User: The target is a PPE family protein from Mycobacterium tuberculosis, possibly a single domain of it: MHPMIPAEYISNIIYEGPGADSLFFAAEQLRLMYNSANMTAKSLTDRLGELQENWKGSSSDLMADAAGRYLDWLTKHSRQILETAYVIDFLAYVLSFITNLRYRRTTR

The starting binder is a nanobody, numbered sequentially along its chain: EVQLVESGGGLVQTGDSLRLSCAASGSLSSIYSMAWFRQAPGKQRELVARVFANGRTLYADFAKVRFTISRDTAKQTVYLQMSSLRPEDTAVYYCAVIDGYDEYWGQGTQVTVSS

Co-folded model of the target and the binder:
């Protein structure tokens, strides 16, 4: 394949379609959610550690076990959010490429 | 351990230019993207620009004309060239890197633009 459009030109123009831009920014929103979920998980982990240093016994163990299950759930879902952002980036790339090909054909 | 170190911030005047740098240290397996974010006092953190592994870039609307993101793959470094700076660009600027399921953030560099 011999594209006539240089990569820099594609980079500067390829975001021309509102659909592709919308998808790239949707992926950015998912990345923000991913970051927020990770920060929440870290904060909870730190606070549980502090609490258990001063609270021992079966009640503390039960709380830690429940919090651990929640942290596992949060970690799995945050990874799925990031995976979804990867997929959306790919779809935005494909849409941009298809739009660029249509642009070339219509301007011949 | 992976660490991101931002540099190049400072106090400048309206109309000035600045170049921010962020170097990733440590062992990264496959960098998916590198990005700059900013956070002004009392505001939420917002994307400035992202560069993907394939070289594609994404810019926030406020950055499209005045800012340029670029990377040096060999040095694991991302840059933000900022031009025509305005007081509303005053913020802490953060570098972020995505490598697989890991997202790394720098500690931030302050940019202050006086009128």
């Amino acid at each position: 394949m011999h594209p006539m459009i240089p990569a820099e030109y594609i980079s500067n123009i390829i975001y021309e379609g509102p659909g592709a831009d919308s998808l790239f920014f949707a992926a950015e929103q998912l990345r923000l959610m991913y970051n927020s979920a990770n920060m929440t998980a870290k904060s909870l982990t730190d606070r549980l550690g502090e609490l258990q240093e001063n609270w021992k016994g079966s009640s503390s163990d039960l709380m830690a076990d429940a919090a651990g299950r929640y942290l596992d759930w949060l970690t799995k879902h945050s990874r799925q959010i990031l995976e979804t952002a990867y997929v959306i980036d790919f779809l935005a790339y494909v849409l941009s490429f298809i739009t660029n090909l249509r642009y070339r054909r219509t301007t011949r | 351990e992976v660490q991101l170190v931002e540099s190049g911030g400072g106090l400048v005047q309206t109309g000035d230019s600045l170049r921010l740098s962020c170097a990733a240290s440590g062992s990264l397996s496959s960098i998916y993207s590198m990005a700059w974010f900013r956070q002004a006092p009392g505001k939420q953190r917002e994307l400035v620009a992202r560069v993907f592994a394939n070289g594609r870039t994404l810019y926030a609307d406020f950055a499209k004309v005045r800012f340029t993101i670029s990377r040096d793959t060999a040095k694991q470094t991302v840059y933000l060239q900022m031009s025509s700076l305005r007081p509303e660009d005053t913020a802490v600027y953060y570098c972020a890197v995505i490598d697989g399921y890991d997202e790394y953030w720098g500690q931030g560099t302050q940019v202050t633009v006086s009128s």

Which site are we looking at?

Advisor: A helical surface formed by target residues between A20 and N35 and between R79 and S96, with a mix of aromatic, aliphatic and charged side chains. The starting nanobody cannot be placed on the target with confidence. All structures and outcomes here are computed, with no affinity measurements behind them.

User: What does F52M+T57S do in the binder's CDR2?

Advisor: It gives a predicted loss against the starting design. The pair swaps an aromatic ring for a flexible chain and removes a methyl group from position 57. Neither design has a reliable pose, so contacts cannot explain the result.

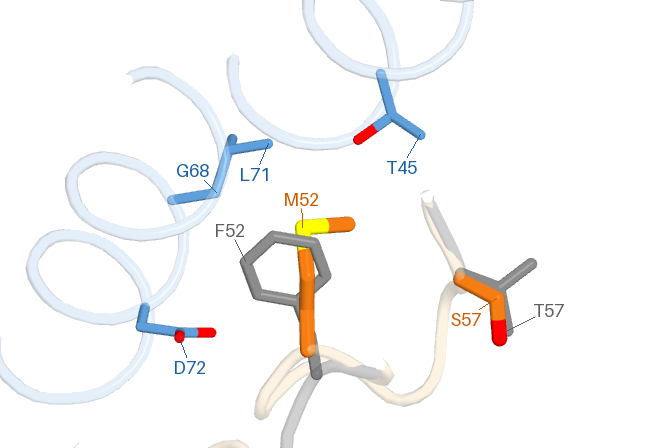
F52M+T57S near target T45, G68, L71 and D72, with the old binder laid onto the new pose, old side chains gray, new ones orange and target residues blue. Only one of the repeated predictions is pictured each time, with dashes for its possible hydrogen bonds; the text follows the consensus of the predictions, so the two can differ.

User: And F52D+Y59K, also from the start?

Advisor: This is expected to reduce affinity. Two aromatic CDR2 residues become charged, which may remove useful hydrophobic surface, but the placement remains too uncertain to tell.

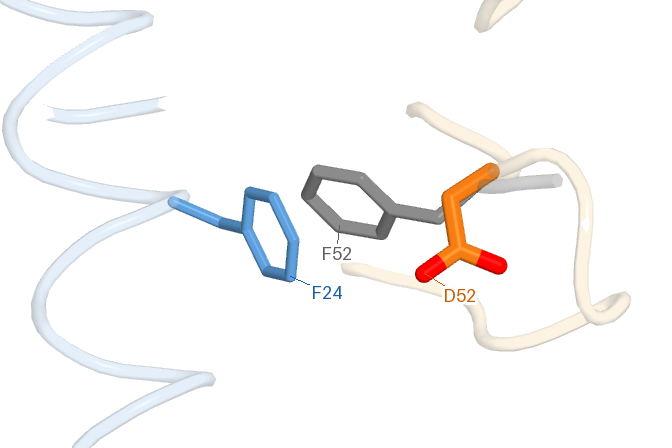
F52D near target F24, with the old binder laid onto the new pose.

User: How about F52A+N54E?

Advisor: It underperforms the start in silico, again without a trustworthy pose. All three pairs so far remove the binder's F52, which suggests that its ring is useful, although each includes a second mutation.

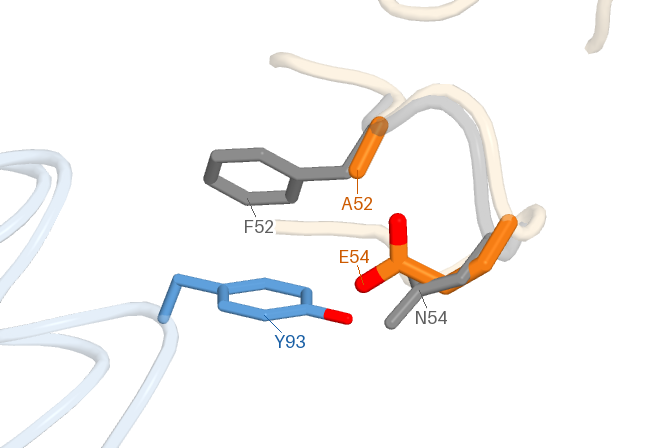
F52A+N54E near target Y93, with the old binder laid onto the new pose.

User: What happens with L58V+Y59D?

Advisor: The result is a predicted loss, so the start remains the best design so far. Valine shortens one CDR2 side chain, and aspartate replaces its neighbor's ring with a negative charge. The model still finds no convincing placement, leaving the cause open.

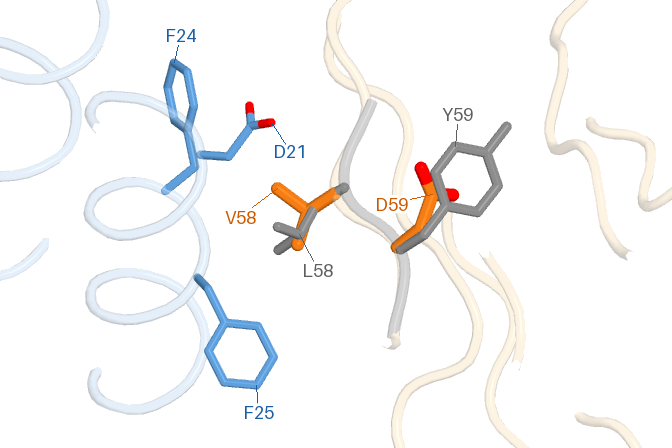
L58V+Y59D near target D21, F24 and F25, with the old binder laid onto the new pose.

User: What about Y32N+E103M, in CDR1 and CDR3?

Advisor: This pair is expected to enhance affinity and becomes the best design so far. A credible pose now appears, with the binder's M103 lying against target R31, while the binder's N32 makes no consistent contact. Methionine can cover the hydrocarbon part of an arginine side chain, a plausible benefit, but removing the CDR1 tyrosine could also contribute.

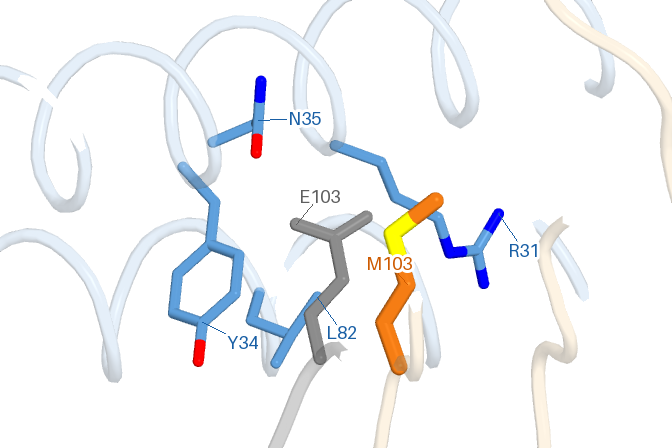
E103M among target R31, Y34, N35 and L82.

User: Building on that, what does Y59R+G100L do?

Advisor: Predicted affinity is essentially unchanged, and the pair is not kept. Binder position 59 only grazes target F25, whether it is tyrosine or arginine. In CDR3, L100 rests against target Y86, which glycine hardly reached. The extra contact brings no net benefit in this combination.

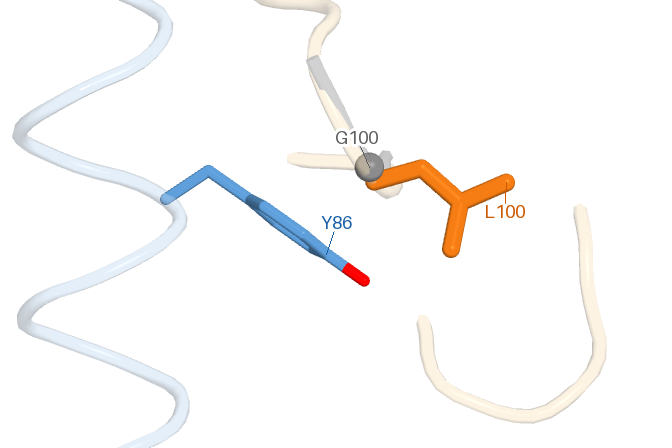
G100L beside target Y86.

User: How does N54L+L58M fare?

Advisor: It underperforms the best design so far in silico, and the pose becomes unreliable. The binder's N54 only brushed target Y93, but L58 sat against target D21, F24 and F25. A branched leucine may fit that aromatic patch better than a more flexible methionine, though N54L could share the blame.

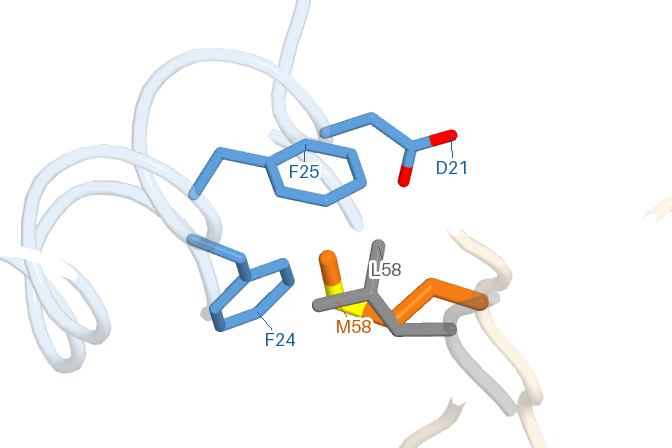
L58M beside target D21, F24 and F25.

User: And N54D+M103T?

Advisor: A loss is predicted. Binder position 54 stays at the fringe of target Y93, while the shorter T103 keeps little of methionine's contact with target R31. The pose also shifts. The binder's W105 gains contact with target L32, but its L47 leaves target E28, and its R56 loses both a salt bridge to target D21 and contact with F24. The long side chain at 103 may help hold the orientation, although the new charge at 54 could also disturb it.

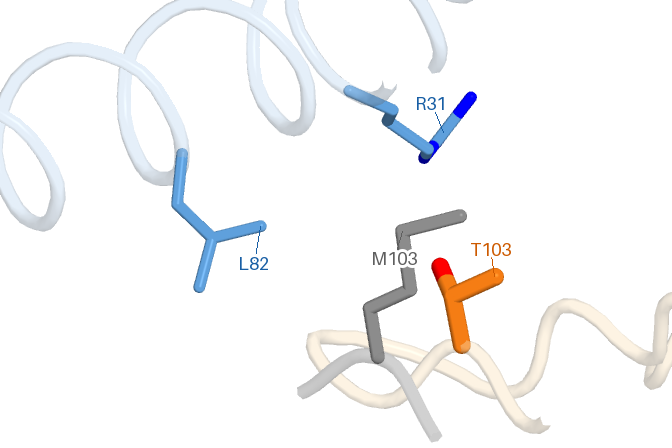
M103T near target R31 and L82.

User: What comes of G100R+Y101R in CDR3?

Advisor: It outperforms the best design so far in silico, and both arginines are carried forward. The binder's Y101 lay against target E83 and Y86, with a backbone hydrogen bond to target R79. R101 gives up that bond, keeps the other two contacts and adds a salt bridge to E83. R100, like the glycine before it, only skims Y86. Positive charge near the acidic E83 is a plausible explanation.

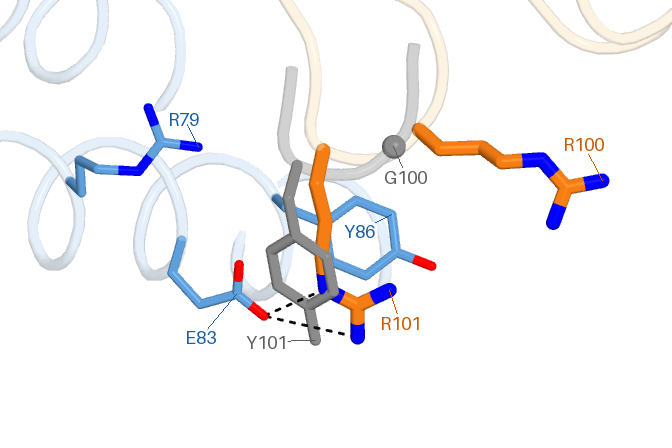
G100R+Y101R near target R79, E83 and Y86.

User: What does R56M+I98K do to that design?

Advisor: It brings a large predicted loss, and the model no longer settles on a pose. The binder's R56 formed a salt bridge with target D21, lay against F24 and hydrogen-bonded to S96. Methionine can offer packing but cannot replace those polar links. The binder's I98 rested on target R31, so lysine there could put two positive charges together. Either mutation might be enough.

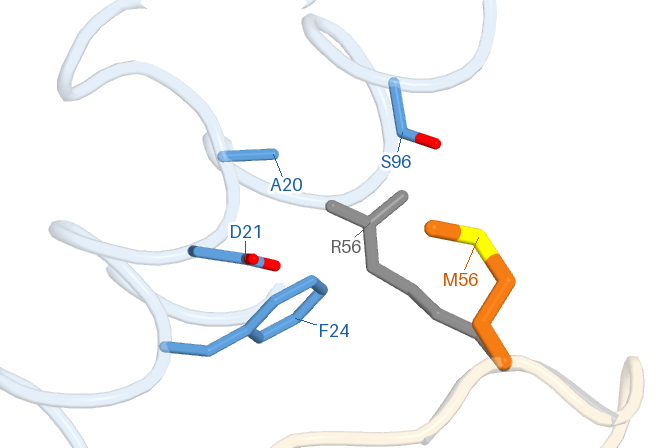
R56M near target A20, D21, F24 and S96, with the variant laid onto the earlier design's pose.

User: And I98Y+R101P?

Advisor: This gives a predicted gain and becomes the best design so far. Where the binder's I98 contacted only target R31, Y98 spans E28, R31 and Y86 and hydrogen-bonds to E28. Tyrosine seems suited to this spot because it combines a broad ring with a polar tip.

P101 gives up arginine's contacts with target E83 and Y86, including the salt bridge, but restores the backbone hydrogen bond to R79. Nearby, the binder's R100 settles against target Y86, D102 forms a salt bridge with target R79, and M103 reaches target Y34. Proline may help shape the loop, though its share cannot be separated from tyrosine's.

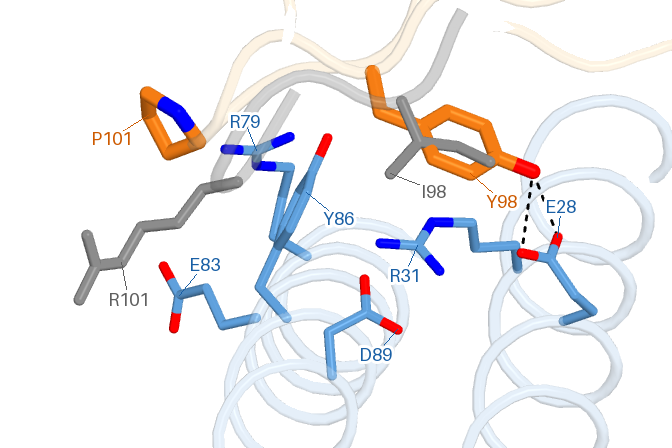
I98Y+R101P among target E28, R31, R79, E83, Y86 and D89.

User: What is the outcome of F52Y+R100L?

Advisor: It is expected to reduce affinity sharply, and confidence in the pose is lost. The binder's F52 sat against target F24 and Y93, and R100 against target Y86. Leucine at 100 was tolerated in an earlier pair, which casts suspicion on the added hydroxyl at 52, perhaps too bulky or polar for that aromatic patch. CDR3 has changed since then, however, so losing R100 may matter too.

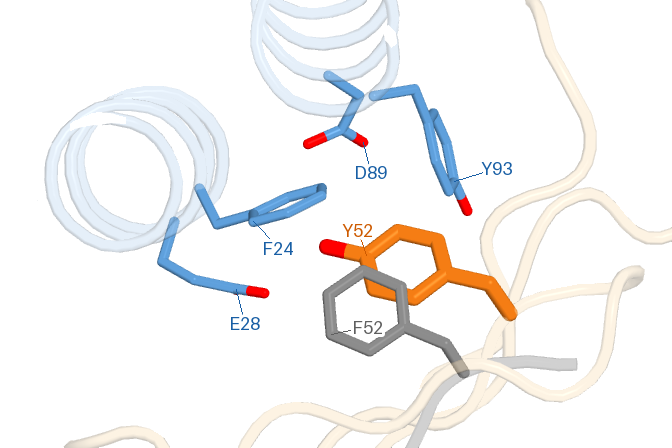
F52Y among target F24, E28, D89 and Y93.

User: How does L58F+R100Y compare with the best design so far?

Advisor: It underperforms by a wide margin in silico, with no dependable placement. Phenylalanine may be too large where the binder's L58 met target D21, F24 and F25. Tyrosine at 100 could in principle stack against target Y86, but it removes the charge and flexibility of arginine. The trial does not separate these effects.

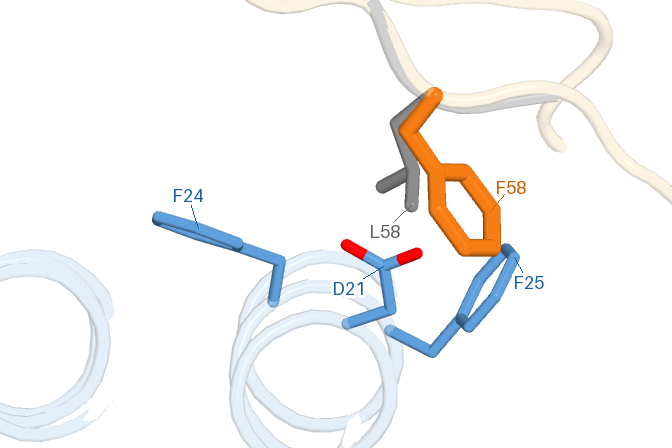
L58F near target D21, F24 and F25, with the variant laid onto the earlier design's pose.

User: What about R56L+L58K?

Advisor: The predicted loss is large, and the pose again becomes uncertain. Leucine at binder position 56 cannot reproduce arginine's bonds to target D21 and S96, while lysine at 58 brings a charge to the rings of target F24 and F25. Moving the positive charge two residues along evidently does not compensate, which suggests that its exact position matters.

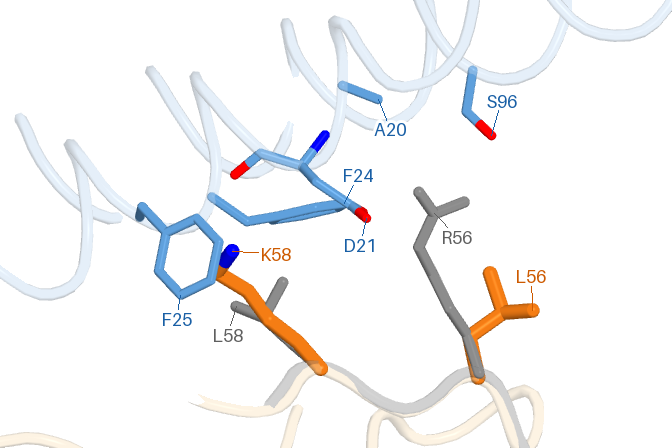
R56L+L58K near target A20, D21, F24, F25 and S96, with the variant laid onto the earlier design's pose.

User: And P101Y+D102Y?

Advisor: Affinity is expected to fall steeply. The binder's Y101 contacts target E83 and Y86 in place of proline's backbone hydrogen bond to R79. The binder's D102 had a salt bridge to target R79 and a backbone hydrogen bond to Y86, whereas Y102 makes only glancing contact with target L82. The binder's Y98 also loses contact with Y86. Since an earlier design docked with tyrosine at 101, losing the aspartate is the likelier cause, though that is an inference.

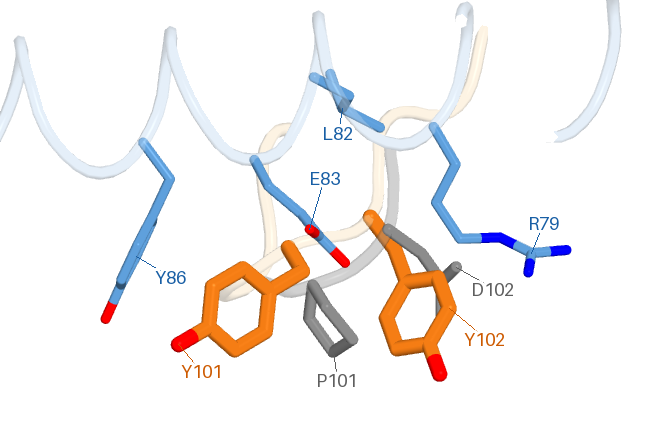
P101Y+D102Y near target R79, L82, E83 and Y86.

User: What does L28I+N32P do in CDR1?

Advisor: The pair yields a predicted gain and is kept. Binder position 28 has no consistent target contact before or after, and P32 loses the faint contact that N32 had with target Y86. Contacts do not explain this result. Proline might steady the loop, but that is conjecture.

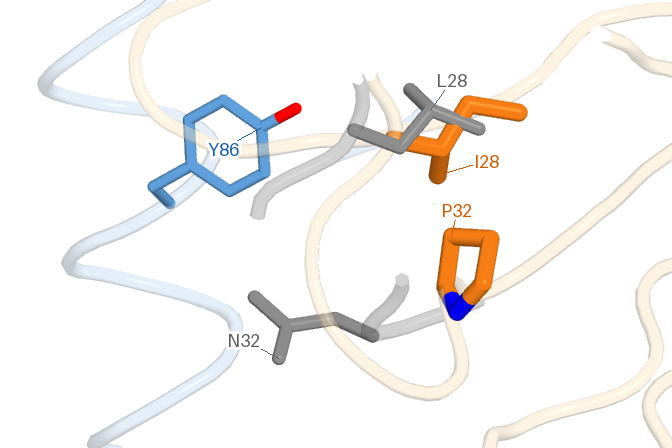
L28I+N32P near target Y86.

User: Which design is best overall?

Advisor: The one from that trial, which differs from the start by L28I+Y32P+I98Y+G100R+Y101P+E103M. It far outperforms the start in silico, although its modelled interface is only moderately confident.

Its sequence is: EVQLVESGGGLVQTGDSLRLSCAASGSISSIPSMAWFRQAPGKQRELVARVFANGRTLYADFAKVRFTISRDTAKQTVYLQMSSLRPEDTAVYYCAVYDRPDMYWGQGTQVTVSS

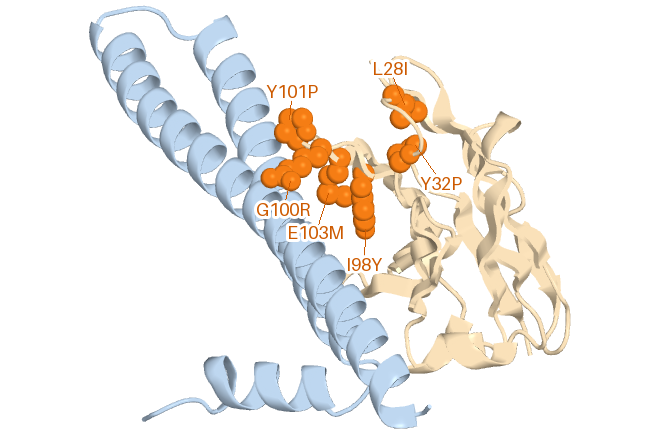
The whole final complex, with the target pale blue, the binder pale orange and side chains that differ from the start as orange spheres.

User: So what does this target want from a binder?

Advisor: The predictions favor hydrophobic contact with its aromatic residues, flanked by well-placed charges. In CDR2, that means phenylalanine at 52 against target F24 and Y93, leucine at 58 against F24 and F25, and arginine at 56 reaching D21 and S96. The binder's R50 also forms salt bridges with target E28 and D89, despite lying near the like-charged R31.

In CDR3, they favor tyrosine at 98 for target E28, R31 and Y86, and methionine at 103 for R31, Y34 and L82. In the final model, the binder's R100 pairs with target E83 and its D102 with target R79, while backbone hydrogen bonds tie binder residues 99, 100 and 102 to Y86 and P101 to R79. The framework adds support that no trial probes, with F37 and R45 on target L32, L47 on F25 and E28, and W105 on N35.

The predictions argue against replacing the binder's F52 or L58, even with similar residues, removing the charges at 56 or 102, shortening M103, or placing lysine at 98 near target R31. Every trial pairs two mutations, so these preferences for individual positions remain inferences.